# A nanobody against the proteinase inhibitor I36 SMPI

The surface that this nanobody covered on its target, proteinase inhibitor I36 SMPI, consisted of short strands and the loops around them. It combined aromatic and aliphatic side chains, backbone groups available for hydrogen bonding, and charges of both signs.

Target sequence: MRTTTPATMLTAATLAAATVLLPTAAPAAGAAAVPRGTCGPGELCLWGKPDYRGARQTHELFRVEIQNCVPLPPGTDAQSLVNRLGRPVTTYQSDECEETGEFETYPGDGTWIPQSPHRVRAFKVWER

Starting nanobody: QVQLVESGGGLVQAGGSLRLSCAASGRTDGIYTMGWFRQAPGKERDIVAAIEGSDGRTYYADSVKGRFTISRDNAKNTVYLQMNSLKPEDTAVYYCNAIFRYSGGKRMELSWGQGTQVTVSS

The two are predicted to dock like this:
Amino acid sequence: MRTTTPATMLTAATLAAATVLLPTAAPAAGAAAVPRGTCGPGELCLWGKPDYRGARQTHELFRVEIQNCVPLPPGTDAQSLVNRLGRPVTTYQSDECEETGEFETYPGDGTWIPQSPHRVRAFKVWER
Amino acid sequence: QVQLVESGGGLVQAGGSLRLSCAASGRTDGIYTMGWFRQAPGKERDIVAAIEGSDGRTYYADSVKGRFTISRDNAKNTVYLQMNSLKPEDTAVYYCNAIFRYSGGKRMELSWGQGTQVTVSS
């Protein structure tokens, strides 16, 4: 039986290293080139041709009134889409959202449709 | 409902090949399209390839054209992704999904598989 003494290391380490390099928030890549078929959260993306080709239009959830018919700009239509609004979307062949023509409802949890079953002229966004 | 089970992921050297499988079960007669997606760490999930249920028309993301091939065996309700000439930037969790329509409905539904890891070492 003999005593053991714990070695106490006193480390006075006051490192006030102000690392000045805050990582810049990745620039909001909304202005950067968006790869074909990419659609950001909170967006509905529509393309004039299948396979996310042709003229692209983007509709943001906060700019769209729920349950209102939103016609695409005159002279445009869409044949592919990505729904990332977080809400269901109905797409319509009718530019007045009439259900006498073709229409289809897609979930909001990230739906990628390389070819719409109809030419899209209008849409509605639903609460659920 | 449609259930999806992926398989075929793993570790492979750059330049190598893997074949992913996605077996669908349940109400598979309503499938409109099936697709492969991938999600790398810190990135959003992106489409890789898709195949239509009706006519077999295929879609490929530009980053994989010429290297990846999607195909379907309708008798087995299985979709494959043949991945050739793999690069380290192909490293991701790969997900299968299916878009399907309720019998007689105008509302599509979405199912995802559990994901399978693909790791390409340099």

All structures and binding outcomes here were predicted, and none was measured. Numbering runs sequentially along each chain, without an antibody scheme, and residues belong to the binder unless labelled as the target's. Each step began from the best design so far and was compared with it.

## The CDR loops along the target's strands

Step 1 introduced Ile99Glu+Tyr102Phe+Met108Leu+Leu110Thr, and the variant was a far weaker predicted binder. Ile99 had packed against target Thr111 and Ile113, while Met108 had rested on target Glu104 and Tyr106 and made a backbone hydrogen bond with target Thr105. No reliable pose emerged. A charge in that packing was plausibly costly, though no change was isolated.

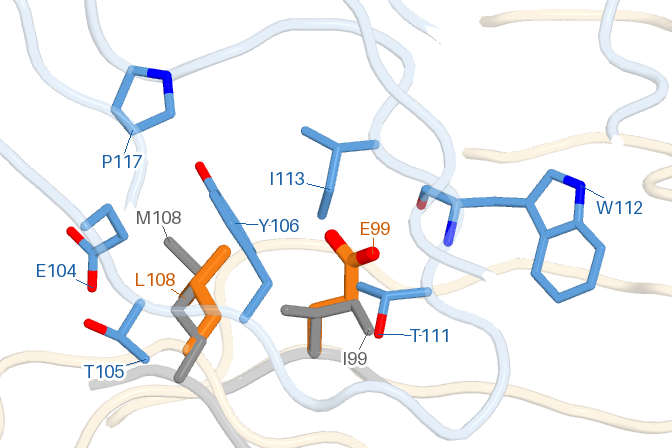
Met108Leu and Ile99Glu laid onto the earlier pose, with old side chains gray, new ones orange, and target residues including Tyr106, Thr111 and Ile113 blue. Only one of the repeated predictions is pictured each time, with dashes for its possible hydrogen bonds; the description keeps to bonds found in a majority of the models.

When step 2 put Tyr32Thr+Glu52His+Arg107His+Leu110His into the binder, predicted affinity fell sharply. Tyr32 had hydrogen-bonded to the backbone of target Gln115, Glu52 had lain against that glutamine, and Arg107 against target Thr105. The variant could not be placed with confidence, leaving the cause open.

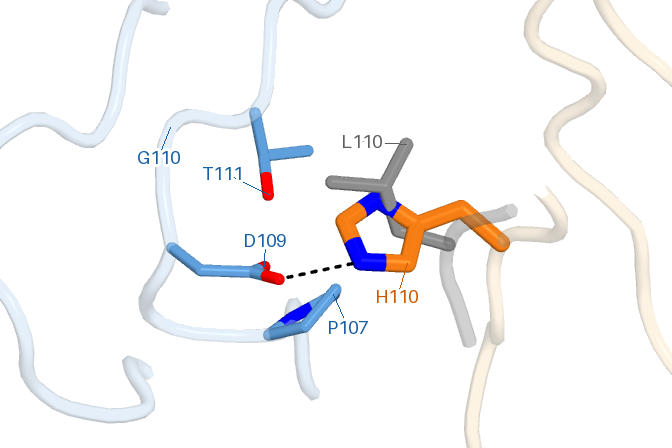
Leu110His beside target Pro107, Asp109, Gly110 and Thr111.

In the Tyr32Asn+Lys106Arg variant of step 3, predicted recognition improved, and both changes were kept. Asn32 gave up the tyrosine's contacts with target Gln115 and Pro117. Arg106 only grazed the surface, whereas the lysine had formed a salt bridge with target Glu102. Arg107 gained a hydrogen bond to the backbone of target Arg128, but the contacts did not readily explain the improvement.

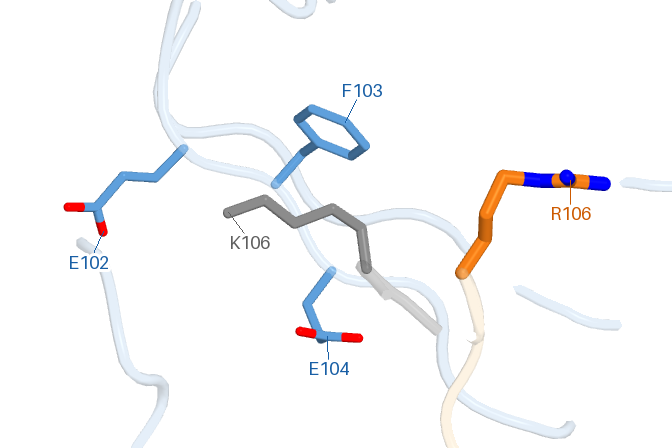
Lys106Arg beside target Glu102, Phe103 and Glu104.

## CDR2 and the far end of CDR3

Per the model, Glu52Leu+Leu110Gly in step 4 probably lowered affinity greatly. Glu52 had only brushed target Gln115, and Leu110 had leaned on target Asp109. Such modest contacts did not explain why the variant had no dependable pose.

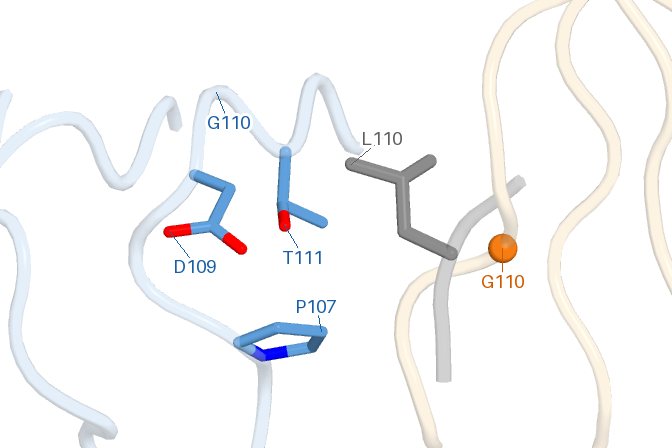
Leu110Gly laid onto the earlier pose, near target Pro107 and Asp109.

The step 5 variant, Glu52Leu+Arg57Ser+Phe100Ser+Arg107Ala, was predicted to be a much worse binder. Arg57 had formed a salt bridge with target Asp51 and a hydrogen bond with target Gln115, while Arg107 had reached target Thr105 and Arg128. Both long, charged side chains became short ones, but the uncertain pose could not show which change mattered.

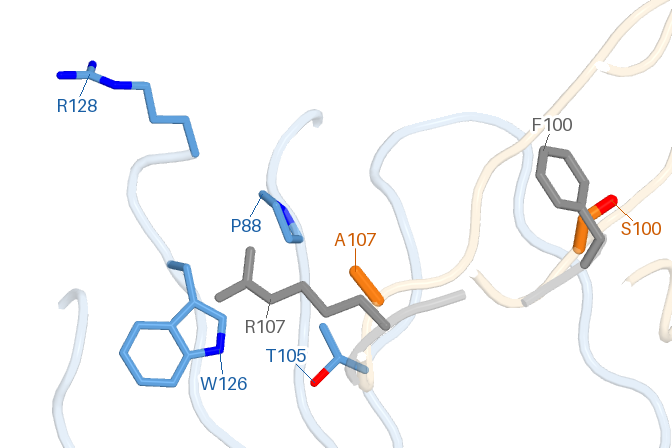
Arg107Ala and Phe100Ser with target Pro88, Thr105, Trp126 and Arg128.

Under Glu52Thr+Glu109Tyr in step 6, the modelled interface became far weaker. Thr52 skimmed target Pro114, and Tyr109 stayed as marginal to target Pro107 as the glutamate had been. The cost may have been indirect, since Tyr59 came away from target Pro114 and Arg107 lost its bond to target Arg128.

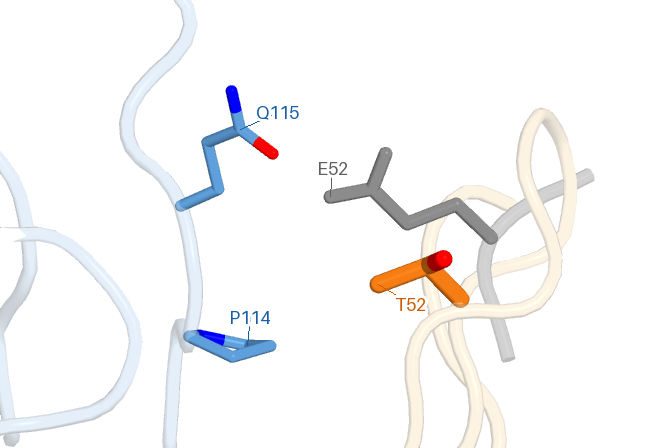
Glu52Thr beside target Pro114 and Gln115.

## CDR3 over the middle of the site

With Met108Lys+Glu109Trp, the step 7 variant was a far weaker predicted binder and lacked a trustworthy pose. Methionine had offered a flexible, uncharged chain to the ring of target Tyr106. Lysine's charge may have suited that site poorly, although the bulky tryptophan next door could also have interfered.

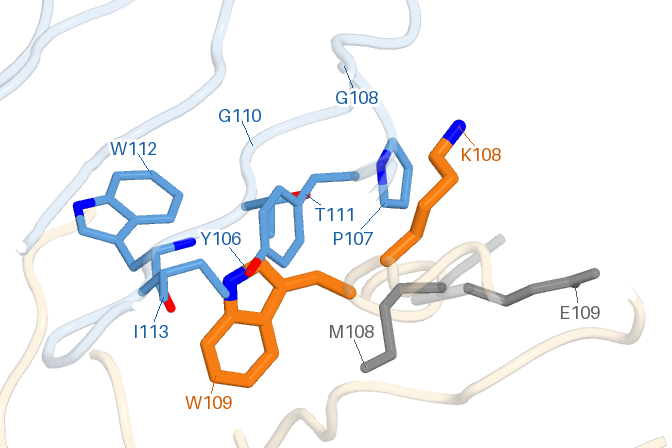
Met108Lys and Glu109Trp laid onto the earlier pose, near target Tyr106, Pro107 and Thr111.

When Ile99Tyr+Leu110Lys went in at step 8, computed affinity dropped steeply. Tyr99 turned light contacts into packing against target Thr111 and Ile113 and hydrogen-bonded to the backbone of target Trp112. Lys110 added a salt bridge with target Asp109 and bonds to the nearby backbone. These gains did not explain the result, though new polar contacts must always repay the cost of shedding water.

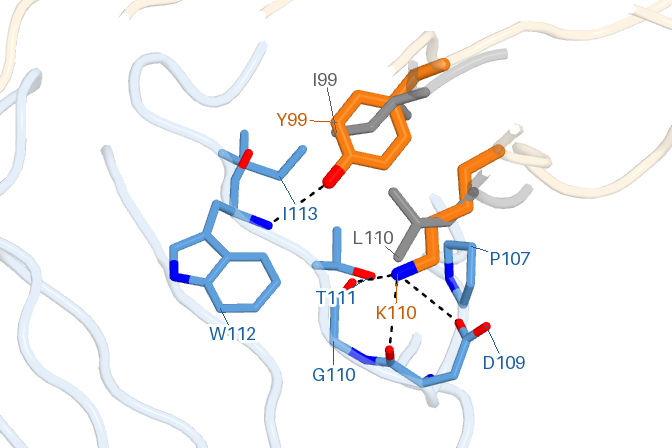
Leu110Lys and Ile99Tyr with target Asp109, Thr111, Trp112 and Ile113.

In the Arg101Tyr+Met108Phe variant of step 9, predicted recognition was much poorer, with no settled pose. Tyrosine could not replace the salt bridge from Arg101 to target Glu104, and a rigid ring may have fitted badly where methionine had lain against target Glu104 and Tyr106.

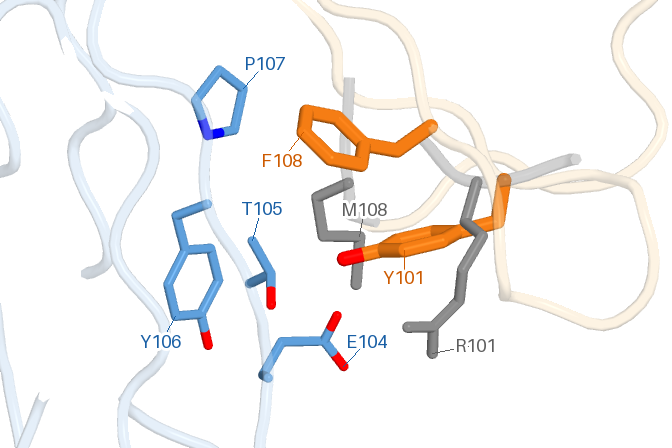
Met108Phe and Arg101Tyr laid onto the earlier pose, near target Glu104, Thr105 and Tyr106.

## The CDR2 and CDR3 flanks

According to the model, Glu52Leu+Asp55Gly+Arg57Ser+Glu109Asp in step 10 probably cut affinity severely. Of the replaced residues, only Arg57 had made substantial contacts, with target Asp51 and Gln115. With several changes and no credible pose, the loss could not be assigned to it.

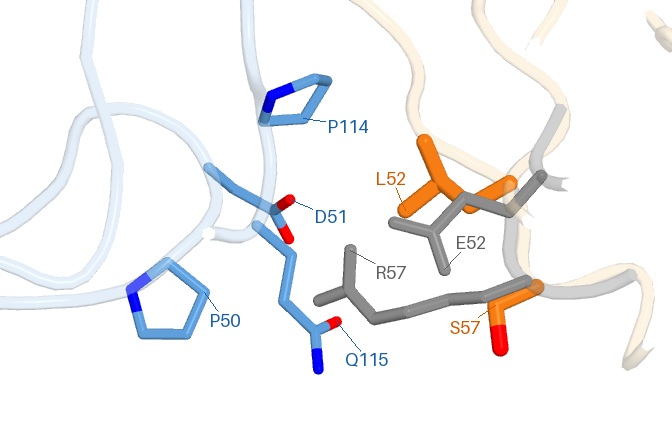
Arg57Ser and Glu52Leu laid onto the earlier pose, near target Asp51, Pro114 and Gln115.

Step 11 tried Tyr59Ser+Arg106Thr+Arg107Ser+Leu110Gly, predicted to be a far worse binder. Tyr59 had spread its ring across target Asp51, Tyr52 and Pro114, and Arg107 had lain along target Thr105. The new pose was unresolved, but serines were presumably too small to cover those surfaces.

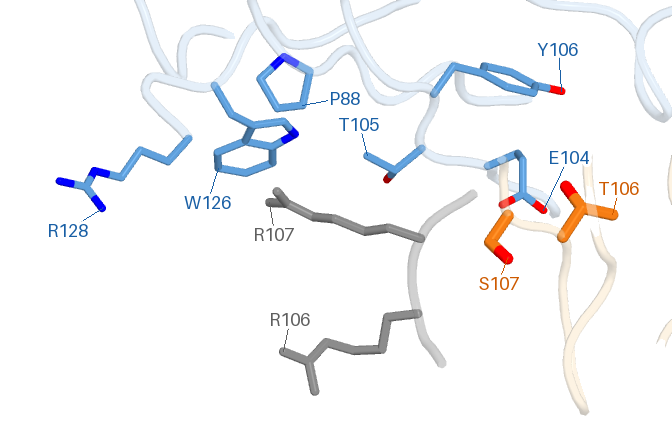
Arg107Ser and Arg106Thr laid onto the earlier pose, near target Glu104, Thr105 and Arg128.

Under Tyr59Thr+Arg101Glu+Arg107Tyr+Leu110Met in step 12, the computed interface became much weaker, and placement was again uncertain. The ring at position 59 was gone, and a negative charge replaced the partner of target Glu104. Repulsion was one plausible contributor.

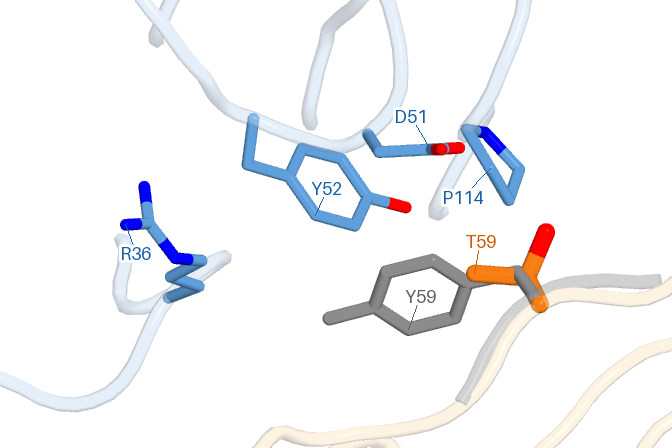
Tyr59Thr laid onto the earlier pose, near target Arg36, Asp51, Tyr52 and Pro114.

The Arg107Lys+Leu110Phe variant of step 13 was a far weaker predicted binder, without a firm pose. Lysine kept the charge but lacked arginine's broad hydrogen-bonding group, which may have mattered near target Arg128. Alternatively, phenylalanine may have crowded the spot where leucine had met target Asp109.

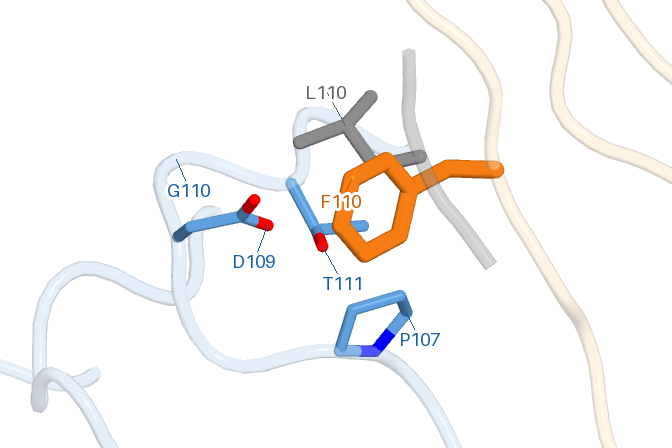
Leu110Phe beside target Pro107, Asp109, Gly110 and Thr111.

## Around target Ile113, Pro114 and Gln115

When step 14 brought in Asn32Tyr+Thr33Val+Glu52Leu+Gly105Ser, predicted affinity rose, and all four changes were carried forward. The restored Tyr32 regained its bond to the backbone of target Gln115. Val33 settled against target Pro114, where threonine had made no lasting contact, Leu52 packed against target Gln115, and Ser105 brushed target Glu104. Better nonpolar coverage of this loop may have helped. Leu52 had also appeared in three much poorer variants, so its companions seemed to matter.

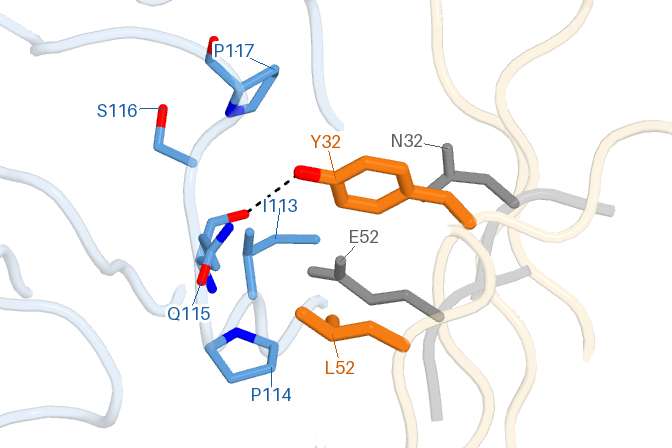
Asn32Tyr and Glu52Leu along target Ile113 to Pro117.

In the Arg57Ser+Leu110Gly variant of step 15, modelled recognition improved, making it the best design so far. Ser57 surrendered the salt bridge with target Asp51 and the hydrogen bond with target Gln115, and Gly110 merely skimmed target Pro107, where leucine had packed. Meanwhile Tyr32 reached target Ile113 and Tyr59 returned to target Pro114. The smaller residues perhaps let these rings settle, but only in this setting, since both changes had featured in earlier losses.

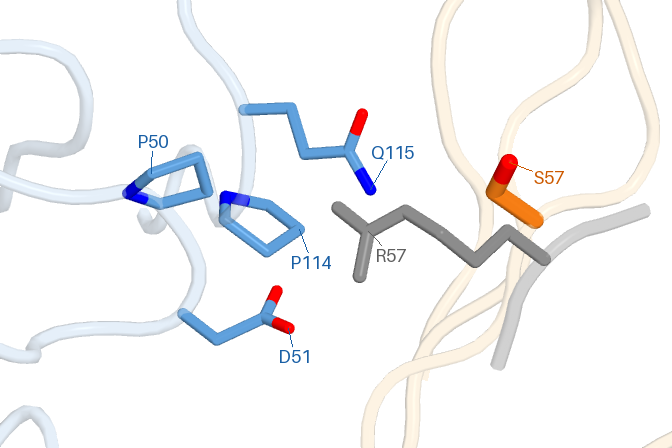
Arg57Ser beside target Pro50, Asp51, Pro114 and Gln115.

By the model's estimate, Ile99Glu+Met108Leu in step 16 probably reduced affinity greatly. The pose shifted, and Glu99 lost the close packing against target Thr111 and Ile113. Leu108 still met target Tyr106, but without the contact to target Glu104 or the backbone bond to target Thr105. As in step 1, charge at one position or branching at the other could have disturbed the fit.

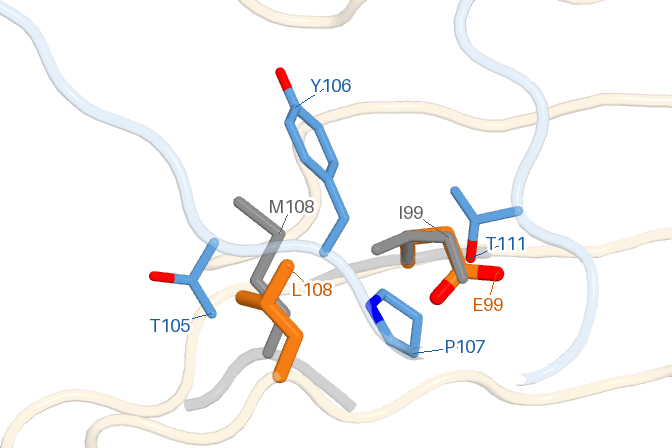
Met108Leu and Ile99Glu near target Thr105, Tyr106, Pro107 and Thr111, with the old binder laid onto the new pose.

The step 17 variant, Tyr32Leu+Val33Met+Ser57Thr+Arg106Leu, was predicted to be a worse binder. Met33 preserved the packing against target Pro114, and positions 57 and 106 remained peripheral. Leu32 lost the tyrosine's hydrogen bond and its close fit with target Ile113 and Pro117, a likely cause, though not tested alone.

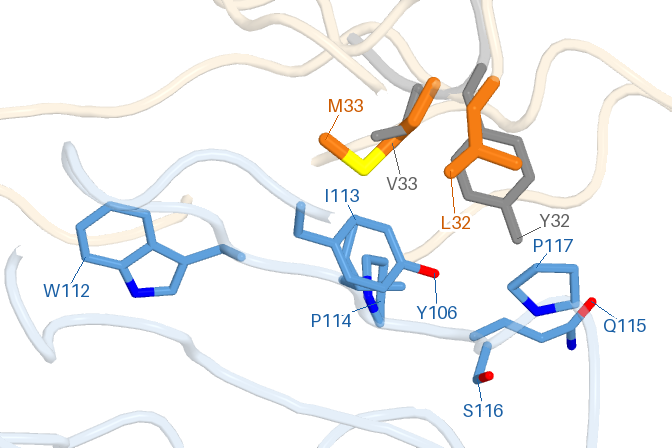
Tyr32Leu and Val33Met with target Ile113, Pro114, Gln115 and Pro117.

## The interface as a whole

The best design came from step 15 and was predicted to bind far better than the start, with a confidently modelled interface. It carried Thr33Val+Glu52Leu+Arg57Ser+Gly105Ser+Lys106Arg+Leu110Gly.

Final nanobody: QVQLVESGGGLVQAGGSLRLSCAASGRTDGIYVMGWFRQAPGKERDIVAAILGSDGSTYYADSVKGRFTISRDNAKNTVYLQMNSLKPEDTAVYYCNAIFRYSGSRRMEGSWGQGTQVTVSS

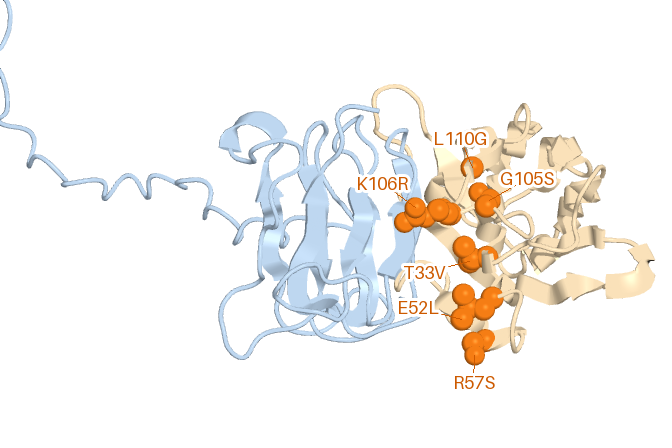
The final complex, with the target pale blue, the binder pale orange, and side chains that differ from the start as orange spheres.

The predictions favored aromatic and nonpolar coverage of the target from Ile113 to Pro117: a tyrosine at binder position 32 that both packed and hydrogen-bonded, valine at 33, leucine at 52 and a broad tyrosine ring at 59. In CDR3 they favored isoleucine at 99, flexible methionine at 108 with its backbone paired to target Thr105, and arginines at 101 and 107 for target Glu104 and Arg128.

The framework also contributed, although it was never varied. Binder Phe37, Ile47 and Trp112 packed around the target's own Trp112, while binder Glu44 and Asp62 paired with target Arg84 and Arg36.

The predictions disfavored every combination that replaced Tyr59, Ile99, Arg101, Arg107, Met108 or the lightly engaged Glu109, even with similar residues, though none was changed alone. Small residues at 57 and 110 were favored only alongside the step 14 changes, and extra hydrogen bonds or salt bridges were no guarantee of better predicted binding.